The target was an RNA-binding protein from Caballeronia choica.

Target sequence: MADLWMGNVEPGTTDEEIKEFLIKYGFPPFDAIEHIEGDGSRPAVLLTFAGVGPEALRHLQPRVHDMFWKNHKINVQVMKDRSE

Starting antibody Fv, with VH and VL each numbered sequentially: VH: QVQLQESGPGLVKPSQTLSLTCSFSGFSLSTVDNAVGWIRQPSGKGLEWLAHIPHDDDKIYNPSLKSRLTISKDTSKNQVSLKITSVTAADTAVYFCARIIMYYLIIGDWGQGTLVTVSS VL: DIQMTQSTSSLSASVGDRVTITCRASQDIGLFLSWYQQKPGKAVKLLIYYANKLQSGVPSRFSGSGSGTDYTLTISSLQQEDFATYFCLQSESMPFTFGQGTKLEIK

Predicted starting complex, target first:
């Protein structure tokens, strides 16, 4: 299980659009999504991947981090693993 | 059932353009989870990935060959083509097309390959 | 480019043997490694993906292990149909690169 943070996502972007974008760059489908709105101008999502560990996400993250997607430069971070 | 079949010229003269076609069935390039790619193998040598093309036409080429390669698709015909310009004897190989599963970028199902010989 | 090295180019074995084939990456590729079987006149067959996941329809005598830079394909009890050439592939970064292959021959 591992979590991915994806920030600066264009407002109004659907869960399916996010899933398809990540699959295009080699990510598996995420299993859960939580929307983080902040002040509403720079929304983010927290994505949970049940079948993979943080190491897989660390190899995939550079494919999309700092990419321009839907007119925004997205910020993609692998969240710290709490399991031992 | 996934099937891919390569079609090519057999023999090409040096300096000419090599053209290959992949006809496939059992999957579609209309969805994000599929791409089609090309891999070649010179006789007695290793495999070399050349290019692949996903549903949205965002093509990816091997940088060592990028200036000579063109990949394209016809989704309605379930076909993908590859062109290699300015061929030499070094381009003599068996050419394979393959289904790429986009998540984790797994080269899954392969065609049987077609031999192309570059000879004067 | 990431180099994939299969240090053994050919290997002789008998039916029933346990066989291991190794593959080494020139840098960390995590679990983005696949194993393929190639026989003359037949389509190349995916055996193992994500370093250790068995492809549907592949016999359970095949297994994969490793992470980082060192990976192993194991055939627990060799069968007559397993005499073939085996390749590893890294898909962590472009360009995708293959090992040189290990030919498994009847002793």
């Amino acid at each position: 299980m591992a979590d991915l943070w994806m920030g600066n996502v264009e407002p109004g972007t659907t869960d399916e659009e996010i899933k398809e974008f990540l699959i295009k760059y080699g990510f598996p489908p995420f299993d859960a999504i939580e929307h983080i709105e902040g002040d509403g101008s720079r929304p983010a999502v927290l994505l949970t991947f049940a079948g993979v560990g943080p190491e897989a996400l660390r190899h995939l993250q550079p494919r999309v981090h700092d990419m321009f997607w839907k007119n925004h430069k997205i910020n993609v971070q692998v969240m710290k693993d709490r399991s031992e | 059932q996934v099937q891919l079949q390569e079609s090519g010229p057999g023999l090409v003269k040096p300096s000419q353009t090599l053209s290959l076609t992949c006809s496939f069935s059992g999957f579609s390039l209309s969805t994000v989870d599929n791409a089609v790619g090309w891999i070649r193998q010179p006789s007695g040598k290793g495999l070399e990935w050349l290019a692949h093309i996903p549903h949205d036409d965002d093509k990816i080429y091997n940088p060592s060959l990028k200036s000579r390669l063109t990949i394209s698709k016809d989704t309605s015909k379930n076909q993908v083509s590859l062109k290699i310009t300015s061929v030499t004897a070094a381009d003599t190989a068996v050419y394979f097309c393959a289904r790429i599963i986009m998540y984790y970028l797994i080269i899954g199902d392969w065609g049987q390959g077609t031999l192309v010989t570059v000879s004067s | 480019d990431i180099q994939m090295t299969q240090s053994t180019s050919s290997l002789s074995a008998s039916v029933g043997d346990r066989v291991t084939i190794t593959c080494r990456a020139s840098q960390d590729i995590g679990l983005f490694l696949s194993w393929y079987q190639q026989k003359p006149g037949k389509a190349v067959k995916l055996l193992i993906y994500y370093a250790n996941k068995l492809q549907s329809g592949v016999p359970s005598r095949f297994s994969g292990s490793g992470s980082g830079t060192d990976y192993t394909l194991t055939i627990s009890s060799l069968q007559q149909e397993d005499f073939a050439t085996y390749f590893c592939l890294q898909s962590e970064s472009m360009p995708f690169t293959f090992g040189q292959g290990t030919k498994l021959e009847i002793k």

All structures and effects on binding described here are a prediction model's estimates, presumably reasonable but not measured.

## Round 1

VH Asp56 to His and VH Tyr103 to Thr were introduced into the starting design, which had no reliable placement on the target and thus no assignable contacts. The pair was predicted to be harmful. The mutant could not be placed either, leaving the cause unknown, and the starting design remained the baseline.

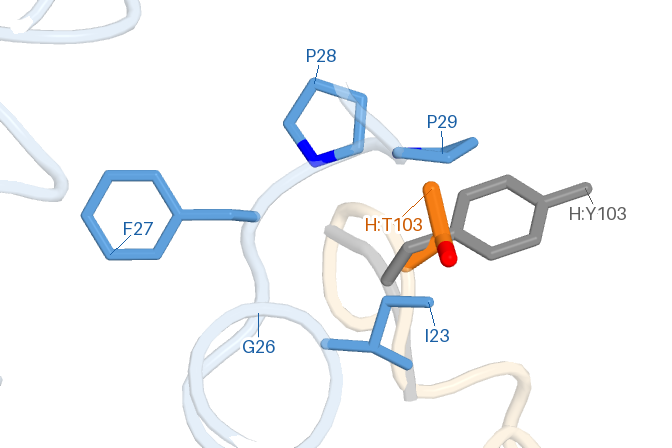
VH Tyr103 to Thr, with the old side chain in gray, the new one in orange, and target Ile23 and Gly26 through Pro29 in blue. The close-ups each come from a single predicted structure, whose polar contacts are dashed; a bond that most other predictions lack is treated as absent in the text.

## Round 2

VH Tyr104 to Lys was paired with VL Ile29 to Thr, again with no known contacts. The variant scored below the baseline and was discarded. Its binding mode was too uncertain to suggest a reason.

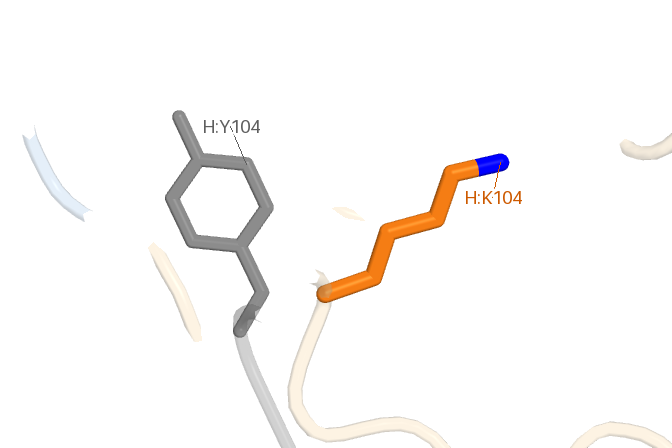
VH Tyr104 to Lys, with the old binder overlaid on the new pose.

## Round 3

VH Tyr103 to Ser, VH Leu105 to Gln and VL Ser91 to Thr altered both CDR3 loops of the still unplaced baseline. Predicted affinity was higher, and all three were kept.

A defined complex emerged. VH Ser103 lay against target Ile23, VH Gln105 touched target Gly26 and hydrogen-bonded to target Arg63, and VL Thr91 grazed that arginine. Less bulk at VH 103 and a polar amide at VH 105 may have let CDR-H3 settle, although no mutation was tested alone.

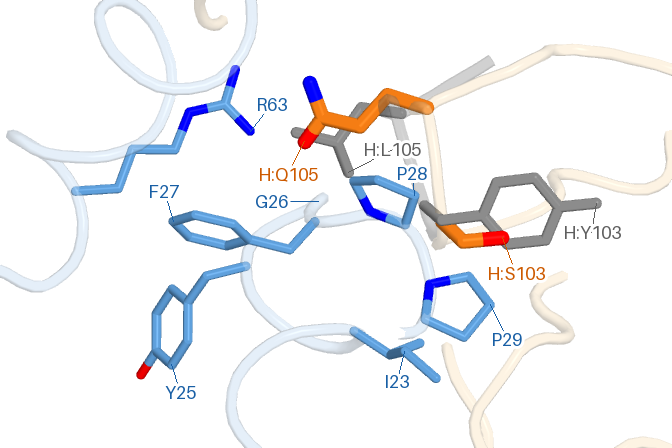
VH Tyr103 to Ser and Leu105 to Gln, with target residues including Ile23, Gly26 and Arg63.

## Round 4

VH Ser103 to Phe and VH Tyr104 to Val replaced residues resting on target Ile23 and Pro28, respectively. The calculation strongly disfavored the pair, and it was dropped. The complex was no longer well defined, possibly because an aromatic ring had returned to VH 103.

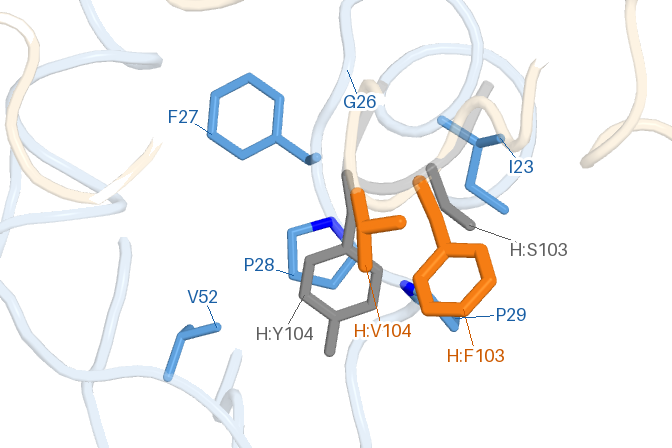
VH Ser103 to Phe and Tyr104 to Val, near target Ile23, Pro28 and Val52.

## Round 5

VH Asp33 to Tyr was combined with VL Glu92 to Asp. VH Asp33 had touched target Ile23, while VL Glu92 had lain against target His59 and hydrogen-bonded through its backbone to target Arg63. Predicted affinity was much higher, and this variant became the baseline.

VH Tyr33 and VL Asp92 kept those partners, with Asp92 now hydrogen-bonding to the histidine. Further hydrogen bonds joined VH Ser103 to the target Phe27 backbone and the VL Thr91 backbone to target Arg63, while several packing contacts shifted. The shorter acid may have suited the histidine, and the aromatic ring the nonpolar isoleucine, but their contributions were not separated.

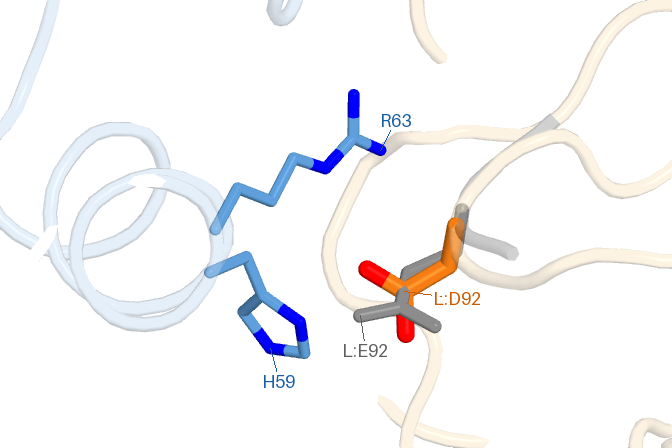
VL Glu92 to Asp, with target His59 and Arg63.

## Round 6

The mutations were VH Val32 to His, Tyr33 to Met and Tyr104 to Thr. The valine had touched target Glu20, Ile23 and Lys24, and VH Tyr33 had shared Ile23. VH Tyr104 had rested on target Pro28, with a backbone hydrogen bond to target Gly26. The set scored far below the baseline and was rejected.

VH Met33 still reached target Ile23, but VH His32 lost target Lys24, VH Thr104 disengaged, and VH Ser103 lost its hydrogen bond. A poorer fit of either loop could have been responsible.

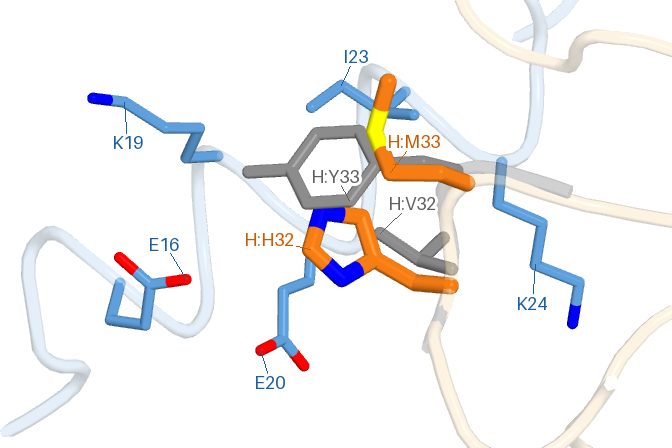
VH Val32 to His and Tyr33 to Met, beside target Glu16, Lys19, Glu20, Ile23 and Lys24.

## Round 7

VH Val32 to Leu enlarged the residue facing target Glu20, Ile23 and Lys24, and VL Phe32 to Ala removed a ring lying on target His59 and Leu60. The combination was predicted to be deleterious and was not kept.

VH Leu32 gained a backbone hydrogen bond to target Glu20 but lost Ile23, and VL Ala32 made no lasting contact. New interactions elsewhere, including a salt bridge from VL Asp92 to target Arg63, apparently did not make up for the lost nonpolar packing.

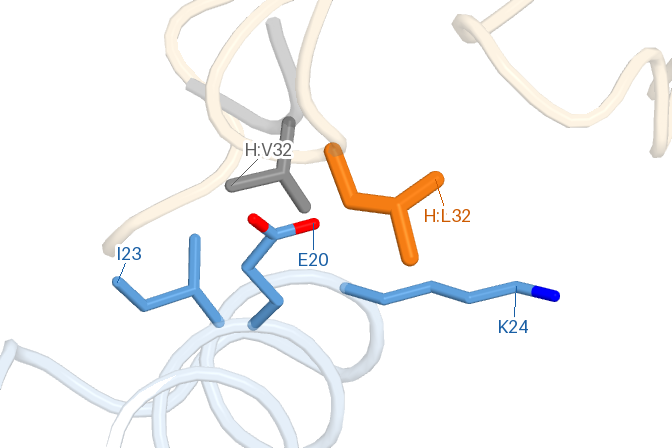
VH Val32 to Leu, with target Glu20, Ile23 and Lys24.

## Round 8

VH Ser103 to Tyr was tested with VH Gly108 to Asp. The serine had hydrogen-bonded to the target Phe27 backbone, whereas the glycine had no stable partner. Predicted affinity was much lower, so the baseline stood.

The antibody could no longer be placed reliably. This again suggested too little room for a ring at VH 103, although the added charge may also have mattered.

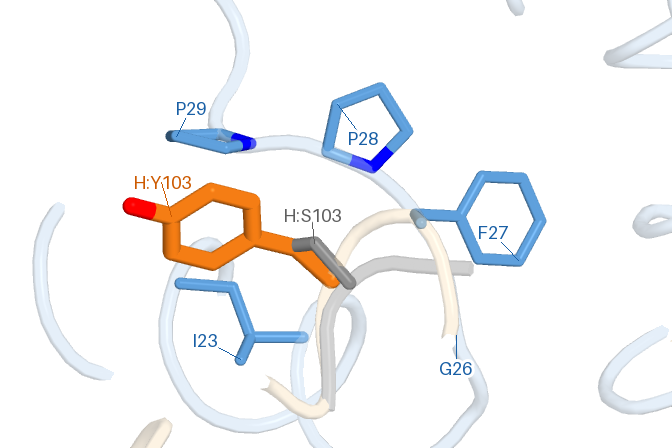
VH Ser103 to Tyr, beside target Ile23 and Gly26 through Pro29.

## Round 9

VL Phe32 to Tyr added a hydroxyl to the ring on target His59 and Leu60, and VL Thr91 to Ser trimmed a residue whose backbone bonded to target Arg63. Together they were predicted to be very harmful, and neither was retained.

VL Tyr32 hydrogen-bonded to the target Gly26 backbone and kept Leu60 but left His59. VL Ser91 lost its bond, and VH Val32 lost target Ile23 and Lys24. The antibody may have shifted as a whole, at a cost that the reappearance of the VL Asp92 salt bridge did not offset.

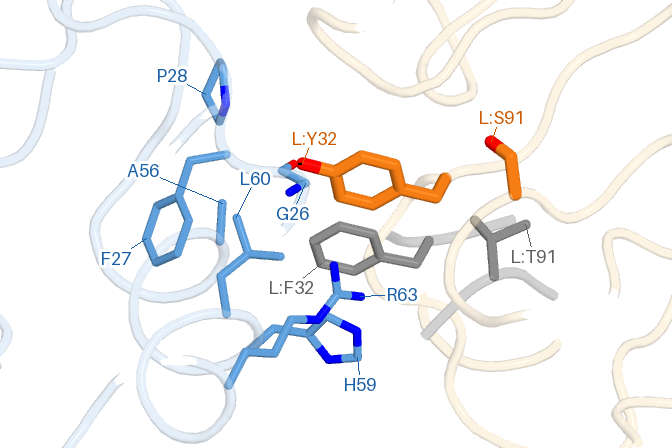
VL Phe32 to Tyr and Thr91 to Ser, with target residues including Gly26, His59, Leu60 and Arg63.

## Round 10

VL Asp28 to Glu and VL Ile29 to Ala changed neighbors in CDR-L1. The aspartate had hydrogen-bonded to target His59 while close to the like-charged target Glu55, and the isoleucine had only brushed that histidine. The variant scored far below the baseline and was set aside.

Neither new residue held a contact. The longer acid may have missed the histidine, or the loop may have needed isoleucine for internal support.

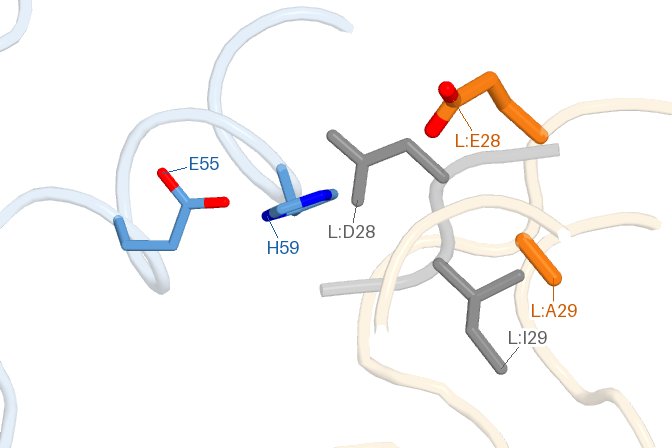
VL Asp28 to Glu and Ile29 to Ala, with target Glu55 and His59.

## Round 11

VH Ser103 to Pro and VH Tyr104 to Asn replaced the serine bonded to target Phe27 and the tyrosine engaging target Gly26 and Pro28. This pair was heavily disfavored by the calculation and was dropped.

VH Pro103 lay against target Ile23 and Pro29 without the hydrogen bond, while VH Asn104 kept only the backbone bond to target Gly26. Proline restricts the backbone and cannot donate a hydrogen bond, which may have suited this loop poorly.

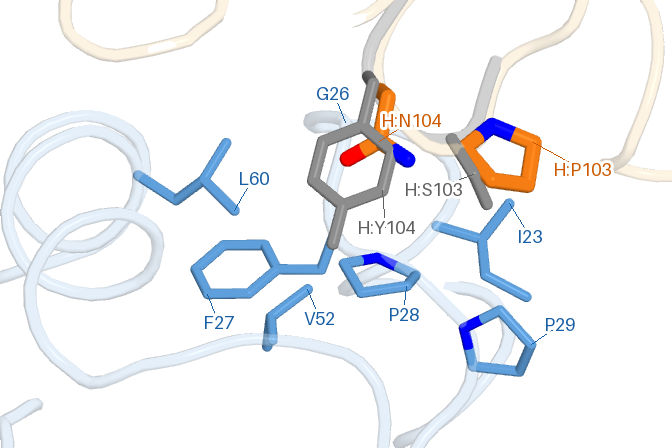
VH Ser103 to Pro and Tyr104 to Asn, near target Ile23 and Gly26 through Pro29.

## Round 12

VH Gly108 to Ala and VL Lys53 to Arg involved residues with no persistent target contact. The pair was predicted to be helpful and entered the baseline.

VL Arg53 hydrogen-bonded to the target Gly51 backbone, plausibly owing to the reach of its guanidinium group. VH Ala108 remained unengaged, though an effect on loop shape could not be excluded.

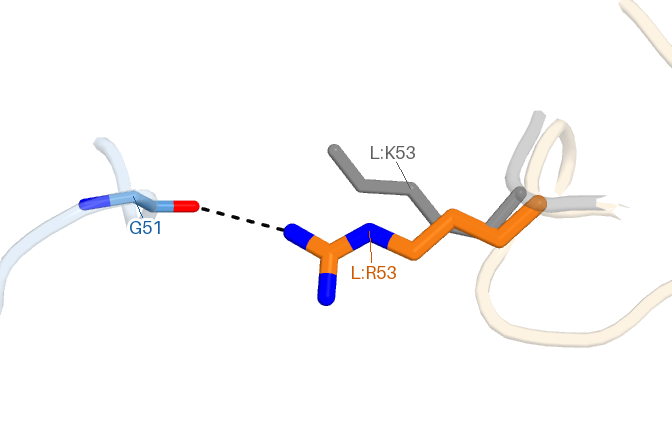
VL Lys53 to Arg, with target Gly51.

## Round 13

VH Tyr104 to Ile was combined with VL Thr91 to Gln. The tyrosine had engaged target Gly26 and Pro28, and the threonine backbone had bonded to target Arg63. Predicted affinity was lower, and the baseline was unchanged.

VL Gln91 preserved the backbone bond, but VH Ile104 lost both contacts and VH Ser103 lost its hydrogen bond. The branched isoleucine may have altered CDR-H3, or the larger glutamine may have fitted less well.

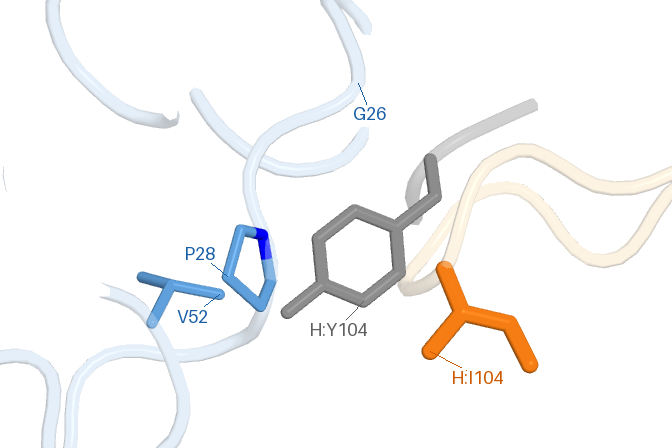
VH Tyr104 to Ile, with target Gly26, Pro28 and Val52.

## Round 14

VH Pro54 to Leu and VL Asn52 to Ser changed CDR2 residues that had not consistently touched the target. The variant scored above the baseline and replaced it.

VH Leu54 now packed against target Lys24, as VH Asp56 ceased to do, while VL Ser52 found no partner. Leucine may have been a better match for the lysine's hydrocarbon stem, although its effect was not isolated.

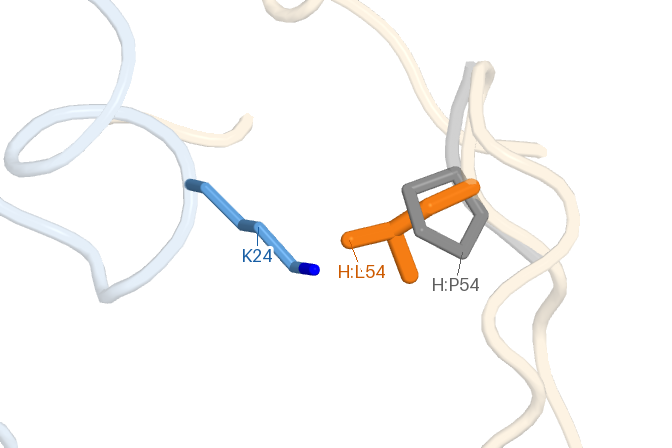
VH Pro54 to Leu, with target Lys24.

## Round 15

VH Tyr104 to Lys was made alone, replacing the residue that rested on target Pro28 and shared a backbone bond with target Gly26. It was predicted to be beneficial and was kept.

VH Lys104 made no stable contact. VH Ser103 traded its hydrogen bond for packing on target Ile23, VH Gln105 regained target Gly26, and VH Met102 lost target Ile23 and Lys24. These changes did not clearly explain the gain, but the tyrosine was evidently dispensable here. The same mutation had been disfavored in round 2, on a different baseline and alongside VL Ile29 to Thr.

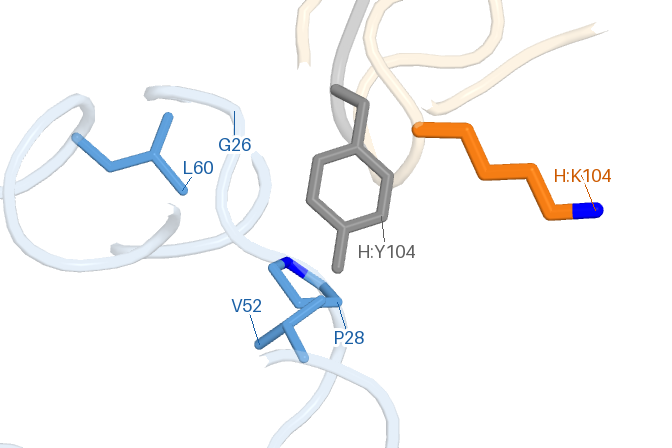
VH Tyr104 to Lys, with target Gly26, Pro28, Val52 and Leu60.

## Best design and target preferences

The round 15 design was the best overall, with predicted affinity far above that of the start and a confidently modelled interface. It carried VH Tyr33, Leu54, Ser103, Lys104, Gln105 and Ala108, and VL Ser52, Arg53, Thr91 and Asp92.

Final sequence: VH: QVQLQESGPGLVKPSQTLSLTCSFSGFSLSTVYNAVGWIRQPSGKGLEWLAHILHDDDKIYNPSLKSRLTISKDTSKNQVSLKITSVTAADTAVYFCARIIMSKQIIADWGQGTLVTVSS VL: DIQMTQSTSSLSASVGDRVTITCRASQDIGLFLSWYQQKPGKAVKLLIYYASRLQSGVPSRFSGSGSGTDYTLTISSLQQEDFATYFCLQTDSMPFTFGQGTKLEIK

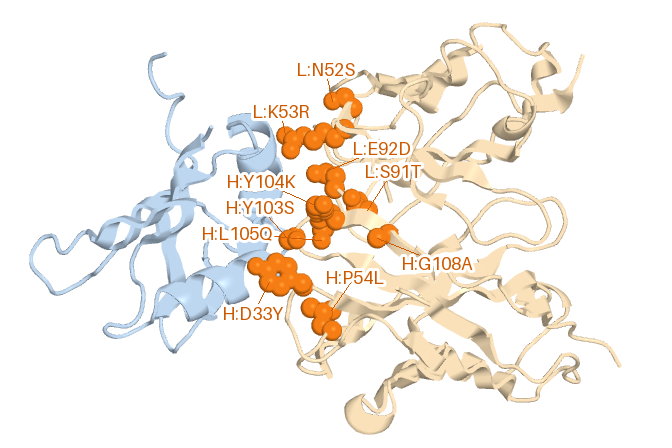
The whole final complex, with the target in pale blue, the binder in pale orange and the mutated side chains as orange spheres.

On the target helix bearing Glu20, Ile23 and Lys24, the predictions favored nonpolar packing from VH Val32, Tyr33 and Leu54, with VH Asp56 and Asp58 forming salt bridges to the lysine. In CDR-H3 they favored a small serine at VH 103 and a glutamine at VH 105 spanning target Gly26 and Arg63.

On the helix bearing target Ala56, His59, Leu60 and Arg63, the preferred arrangement was a plain aromatic ring at VL 32, short acids at VL 28 and 92 bonding to the histidine, and backbone bonds from VL 91 and 92 to the arginine. VL Tyr50 and Arg53 extended the interface to target Val52 and Gly51.

The predictions disfavored variants with aromatics or proline at VH 103, larger residues at VH 32, or replacements for VL Asp28, Ile29, Phe32 or Thr91. Because these mutations came in combinations, each is a caution and not an established individual effect.